Designing a minibinder against an archaeal winged helix-turn-helix regulator

The binder covers a mostly helical surface on a winged helix-turn-helix transcriptional regulator from unclassified Euryarchaeota. This surface takes in the target's N-terminus, part of a central helix and a long, largely hydrophobic stripe on the C-terminal helix, with charged residues around the edges.

Target sequence: MRILERHILLLKTVRKEEPIGIIRLSELLKLPEHKVRYSLRILQQDGIIDPTPEGAVTTPKVREFLAELTESLEHFSTAVSTLRETLK

Starting binder, 63 residues: MTREEIIAAIARGMSFPGRLIFEDLVARLQSADDEDQEDIRLQMSVLADQESEEPRRLWESLQ

Folding the sequences together gives this model.
């Protein structure tokens, strides 16, 4: 599983199951705990996920972040395709 | 600056979505064979150009 895919899968799972902890996320996603912890840390640093005594929860920034990521991926995919056509 | 310091500076200059995409490309580059590395570098160039002037400038300095 690619790192980006892991971040998104984890975020969607927290949104669905919140509040949720590392052990349960590791079980649900079938991922090692250290990978779950890393993805949570990255998403927490940018305010997408917050820790609570009951576990990780999403913040209101999730919707904006997912929209921005989708737009970035679409633009990136188009730009890569365009450049590849010039190499033919 | 070292190559690793420049890569970190490129990431810091990106939007958060761009930084996550770049992180993914950096990880893939490290495990790729020579043919795949060339394609991944092309993708990194496209991303740096789409983001802003500073990431693009820094990426160009590595090439």
């Amino acid at each position: 599983m690619r790192i980006l895919e892991r971040h998104i899968l984890l975020l969607k799972t927290v949104r669905k199951e919140e509040p949720i902890g590392i052990i349960r996320l590791s079980e649900l996603l079938k991922l090692p705990e250290h990978k779950v912890r890393y993805s949570l840390r990255i998403l927490q640093q940018d305010g997408i996920i917050d820790p609570t005594p009951e576990g990780a929860v999403t913040t209101p920034k999730v919707r904006e972040f997912l929209a921005e990521l989708t737009e970035s991926l679409e633009h990136f995919s188009t730009a890569v395709s365009t450049l590849r056509e010039t190499l033919k | 600056m070292t190559r690793e310091e420049i890569i970190a500076a490129i990431a810091r200059g990106m939007s958060f979505p761009g930084r996550l995409i770049f992180e993914d490309l950096v990880a893939r580059l490290q495990s790729a064979d020579d043919e795949d590395q060339e394609d991944i570098r092309l993708q990194m160039s496209v991303l740096a150009d789409q983001e802003s002037e500073e990431p693009r400038r820094l990426w160009e300095s590595l090439q």

Binder helix 2 lays F16, P17, L20 and I21 against a patch that includes target F65, L69 and L73, while binder E23 and D24 reach toward the target's N-terminal end. Binder helix 3 follows the target from S72 to R84. All structures here are modeled, so every effect on binding is a prediction drawn from them rather than a measurement.

Each step makes one substitution in the template, meaning the best binder so far, and is compared with it. A substitution carries forward only if it ranks higher.

1. L to M at position 42 ranks higher and becomes the template. This helix 3 residue rests on target L83 both before and after, while binder E23 eases off target Y38. The flexible, unbranched methionine may fit against L83 more comfortably than leucine, though no new contact accounts for the gain.

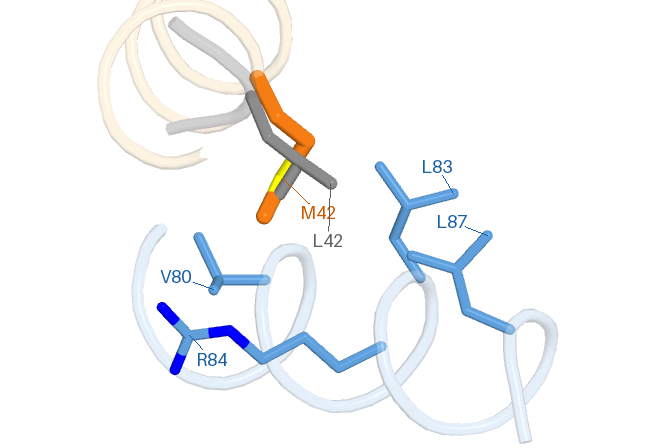
L to M at binder position 42, with the old side chain in gray, the new one in orange and target V80, L83, R84 and L87 in blue. Here and below, any dashes link polar atoms that lie close in one sampled model; the description keeps to bonds found in a majority of the models.

2. E to G at position 23 ranks lower. In the template, this helix 2 glutamate only grazes target Y38, and glycine has no lasting contact at all. Since little packing is lost, part of the cost may come from glycine's flexibility, which tends to destabilize a helix.

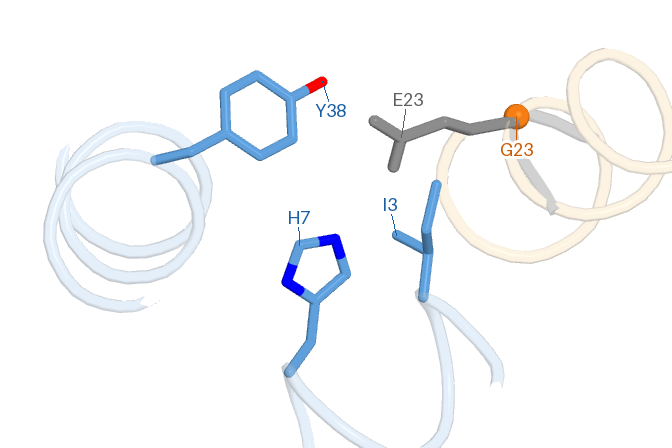
E to G at binder position 23, with target I3, H7 and Y38.

3. With D to P at position 39, the design ranks far lower. The aspartate on helix 3 forms a salt bridge with target R84, and proline offers nothing in its place. Binder R28 also stops leaning on target R2. The lost charge pair is a likely cause, and proline, which lacks a backbone NH, may distort the helix as well.

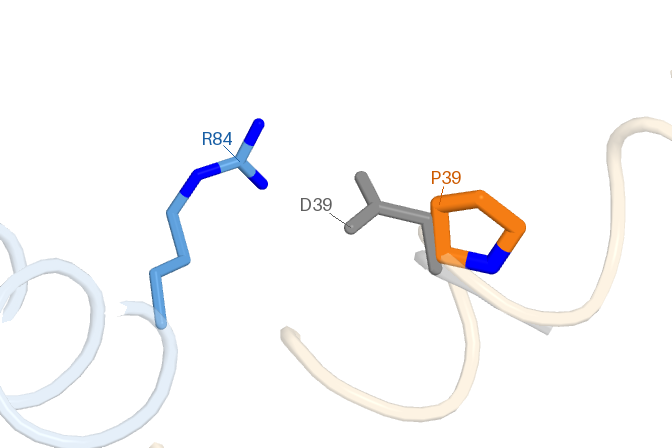
D to P at binder position 39, with target R84.

4. Q to F at position 50 ranks far lower. The glutamine, at the end of helix 3, hydrogen bonds to the backbone of target S72 and F76 and lies against H75 and F76. Phenylalanine keeps only the H75 contact. Its rigid ring apparently gives up the polar interactions without settling onto the hydrophobic surface nearby.

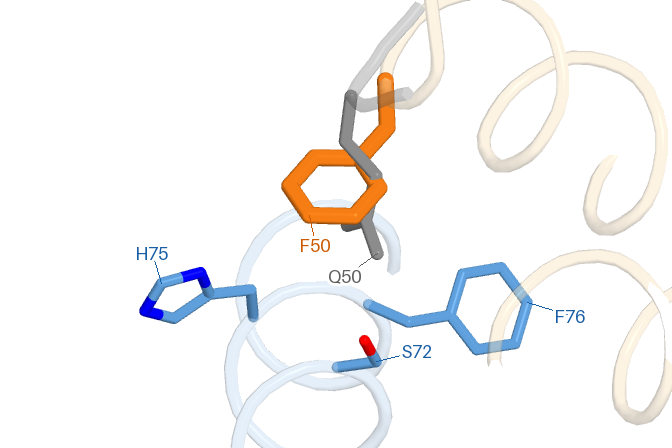
Q to F at binder position 50, beside target S72, H75 and F76.

5. Substituting V to W at position 46 puts the design far lower in the ranking. Valine nestles among target F76, A79 and V80, in the middle of the surface that binder helix 3 covers. With tryptophan, the binder cannot be placed reliably on the target. There are no new contacts to interpret, but the site probably lacks room for an indole ring.

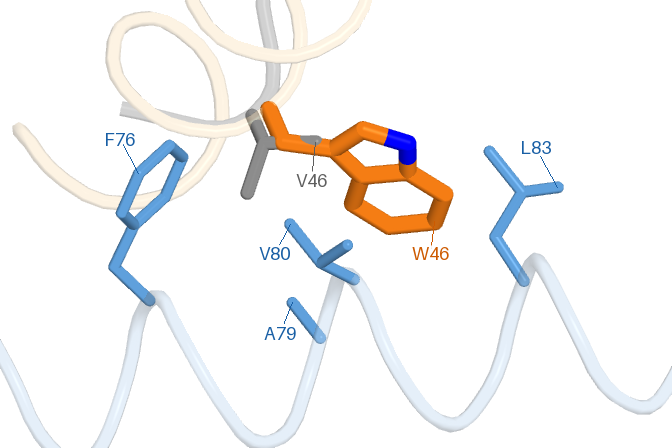
V to W at binder position 46, with target F76, A79, V80 and L83.

6. F to M at position 16 ranks lower. From helix 2, the phenylalanine reaches target I42, L43, D46, I48 and F65. Methionine retains all of these except I42, which suggests that a broad, flat ring fills this patch better than a slim hydrophobic chain.

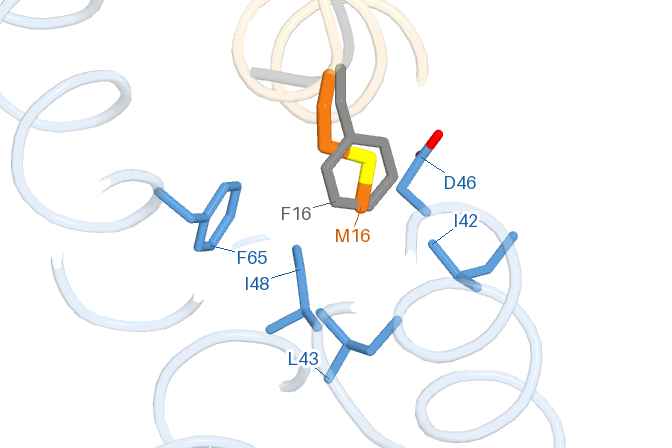
F to M at binder position 16, among target I42, L43, D46, I48 and F65.

7. The variant with L to F at position 47 ranks lower. Either side chain on helix 3 touches target F76, and binder L25 now touches it too. The contacts do not explain the drop, although a larger ring might crowd the space between the binder's helices.

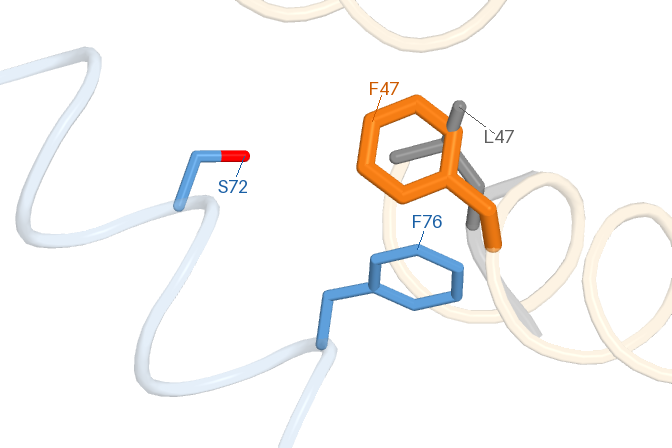
L to F at binder position 47, near target S72 and F76.

8. R to N at position 19 ranks far lower. The helix 2 arginine makes a salt bridge with target D46, whereas the asparagine variant yields no trustworthy bound arrangement. Asparagine is neutral and much shorter, so a reasonable inference is that the charge pair helps position the binder.

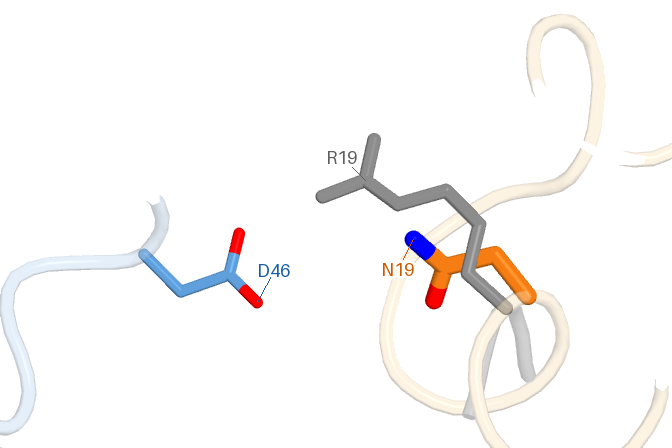
R to N at binder position 19, with target D46.

9. D to E at position 24 ranks about the same, so the template keeps aspartate. That helix 2 residue forms a salt bridge with target R2, touches R2 and L4, and hydrogen bonds to the backbone of I3 and L4. Glutamate extends the backbone bonding to target M1 and R2 and shifts its packing from L4 to M1, but loses the salt bridge. Binder R28 also parts from target R2. The gains and losses seem to cancel.

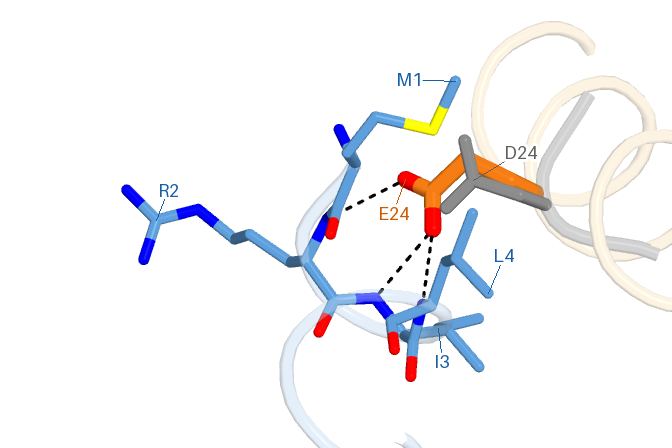
D to E at binder position 24, alongside target M1, R2, I3 and L4.

10. A far lower rank follows Q to Y at position 50. Tyrosine preserves the hydrogen bond to the backbone of target S72, but loses the one to F76 and the packing against H75 and F76. Together with the phenylalanine result, this suggests that a bulky aromatic ring fits poorly here, even with a polar group attached.

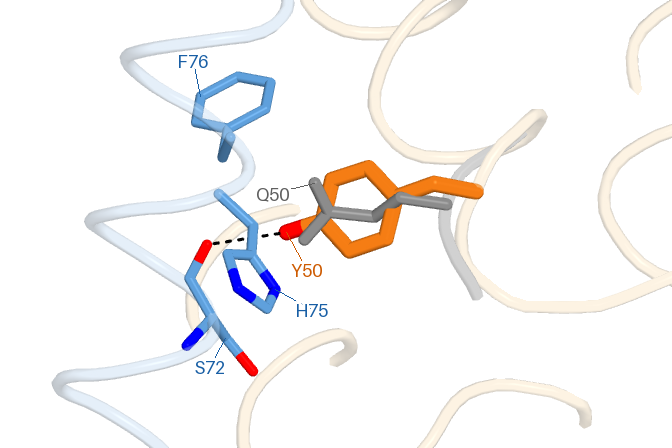
Q to Y at binder position 50, with target S72, H75 and F76.

11. Q to R at position 43 ranks far lower. Like glutamine, arginine on helix 3 lies across target F76 and V80, but it also brings a positive charge close to target R84. With the packing partners unchanged, repulsion is the most plausible explanation.

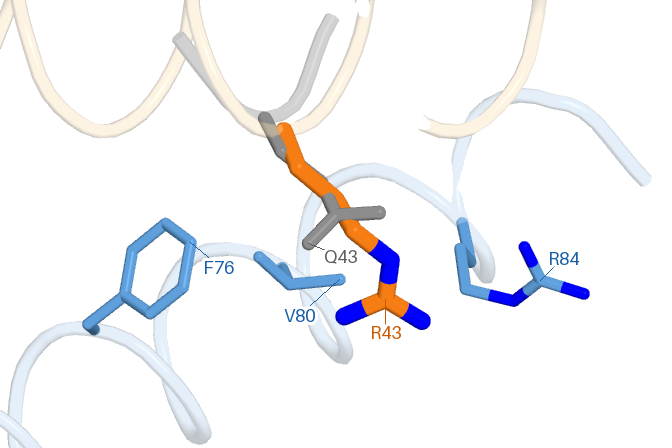
Q to R at binder position 43, near target F76, V80 and R84.

12. After E to V at position 51, the design ranks lower. Neither residue holds a contact with the target from this loop just past helix 3. Its neighbor, binder Q50, however, loses its backbone hydrogen bonds to target S72 and F76 and its packing against F76. Beta-branched valine may disturb the end of the helix, outweighing the contacts gained by binder E23 with target Y38 and by binder A27 with target I3.

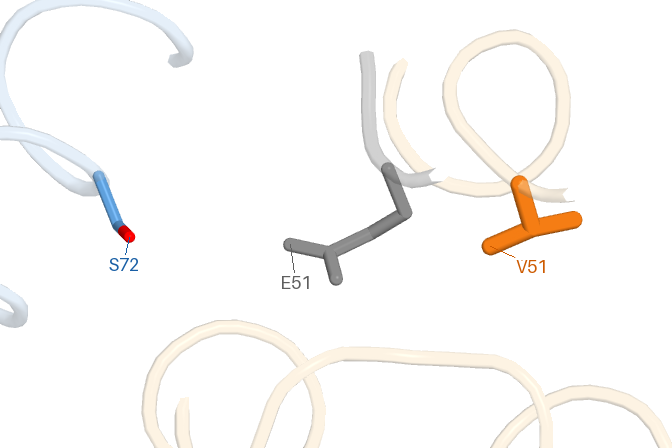
E to V at binder position 51, with target S72.

13. R to Q at position 28 ranks higher and joins M42 in the template. The helix 2 arginine sits against target R2, putting like charges together, while glutamine merely brushes target M1. Binder D24 trades its packing on R2 for M1 and gains a hydrogen bond to the R2 backbone, and binder E23 settles against target Y38. Relief of repulsion probably contributes to the gain.

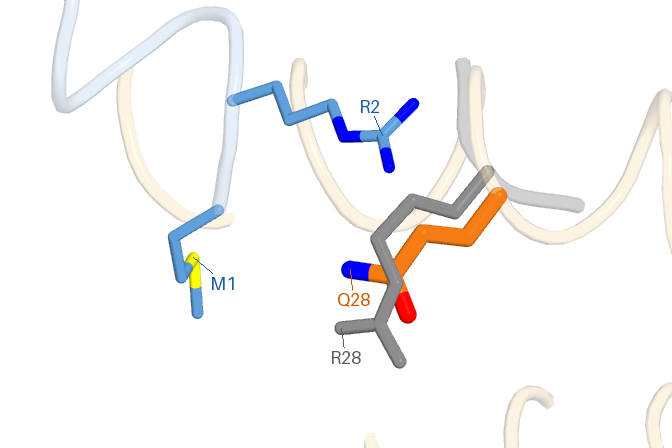
R to Q at binder position 28, beside target M1 and R2.

14. Q to L at position 50 leaves the rank essentially unchanged, and glutamine stays. Leucine gives up the backbone hydrogen bonds and the contact with target H75, but holds on to F76 and reaches A79. Among other shifts, binder D24 forms a salt bridge with target R2. Hydrophobic packing can apparently stand in for the polar contacts here, given a shape that fits better than the aromatic rings do.

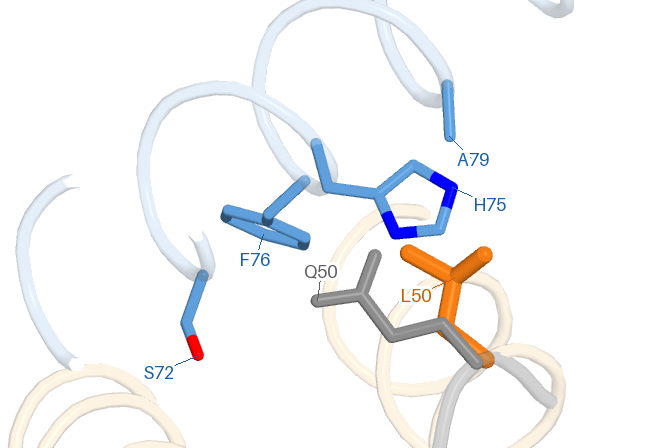
Q to L at binder position 50, with target S72, H75, F76 and A79.

15. With E to Q at position 51, the design ranks higher and becomes the template. The loop residue still has no stable target contact, but binder Q50 moves a hydrogen bond from the backbone of target S72 to that of H75. Binder F16 and P17 lose touch with target L43 and F65, respectively. The benefit looks indirect, perhaps from removing a charge while keeping glutamate's shape, which valine does not do.

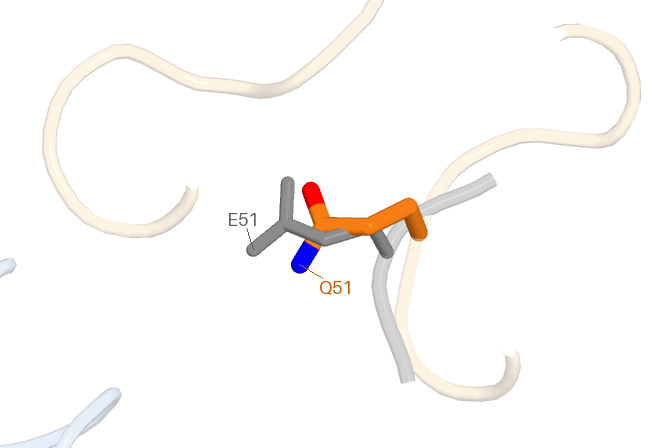
E to Q at binder position 51, with no target residue near enough to draw.

16. V to A at position 26 ranks lower. This helix 2 position has no persistent target contact in either form, yet binder D24 loses its packing against target L4. Valine may support the binder's own fold, though the interface contacts cannot establish that.

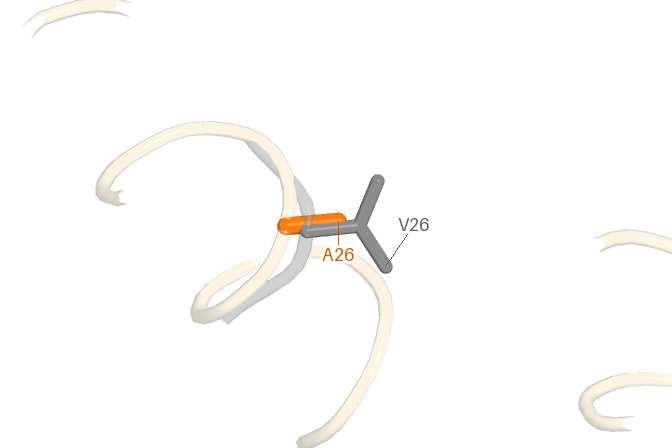
V to A at binder position 26, with no target residue close enough to show.

17. Q to T at position 43 ranks far lower. Threonine keeps glutamine's contact with target F76 but no longer reaches V80. The salt bridge from binder D39 to target R84 disappears, as do the contacts of binder I21 with target S72 and binder L25 with target F76, although binder M42 picks up target L87. A short, beta-branched residue may change how helix 3 sits.

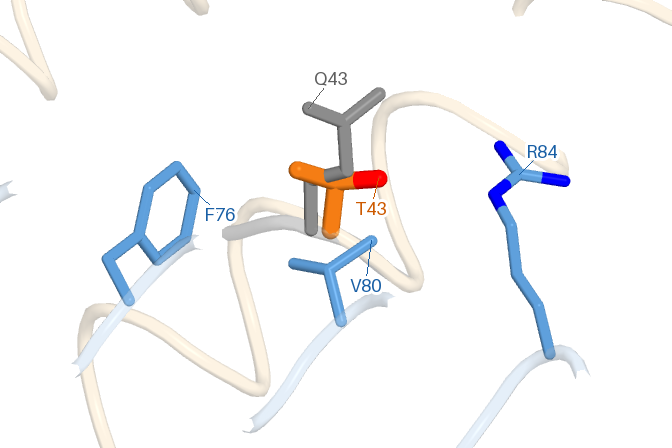
Q to T at binder position 43, with target F76, V80 and R84.

18. The substitution M to Y at position 42 ranks far lower. Tyrosine retains methionine's contact with target L83 and adds L87, and binder F16 regains target L43, so the contacts alone do not account for the fall. Given the leucine result, this position may favor a flexible chain over a branched or rigid one.

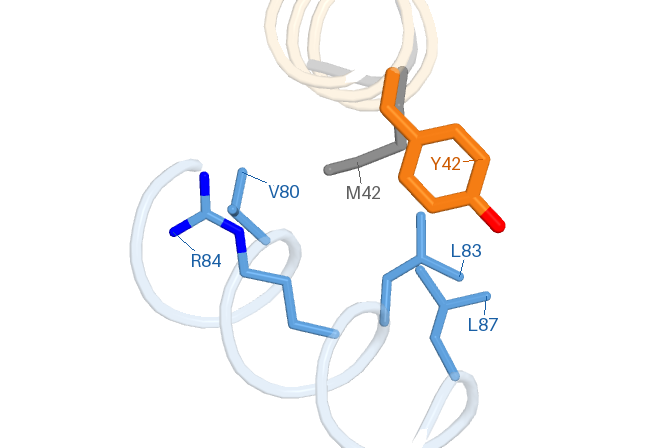
M to Y at binder position 42, near target V80, L83, R84 and L87.

The best design overall comes from step 15 and combines L to M at position 42, R to Q at position 28 and E to Q at position 51. It ranks far higher than the starting binder, and its interface is predicted with confidence.

Final binder: MTREEIIAAIARGMSFPGRLIFEDLVAQLQSADDEDQEDIRMQMSVLADQQSEEPRRLWESLQ

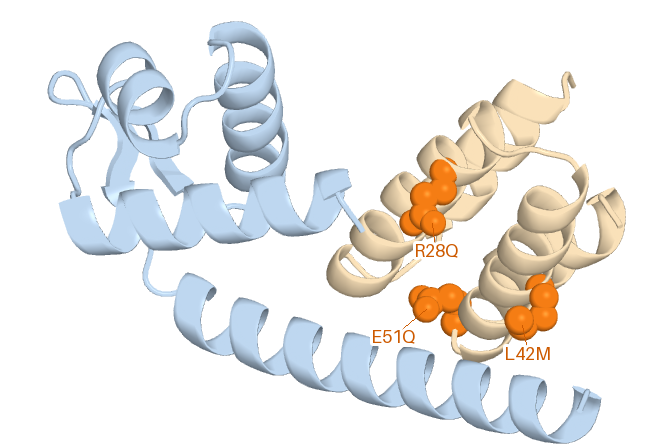
The whole final complex, with the target in pale blue, the binder in pale orange and the side chains that differ from the start as orange spheres.

For this target, the predictions favor a closely fitted hydrophobic center. On binder helix 2, that means an aromatic F16 against target I42 and F65, accompanied by P17, L20, I21 and L25, whose alternatives are untested. On helix 3, it means a flexible M42 on target L83, a small V46 among target F76, A79 and V80, and L47 beside target F76. Binder position 43 does best with a long, neutral glutamine, while position 50 accepts glutamine or leucine.

Around that center, the models favor complementary charges and hydrogen bonds: binder R19 with target D46, binder D39 with target R84, binder E23 with target H7 and Y38, and an acidic residue at binder position 24 against the target's N-terminal backbone. They also prefer glutamine at binder positions 28 and 51 and valine at 26, despite little or no direct contact. For better predicted binding, avoid positive charges near target R2 and R84, aromatic rings at binder positions 42, 46, 47 and 50, and glycine at binder position 23 or proline at 39.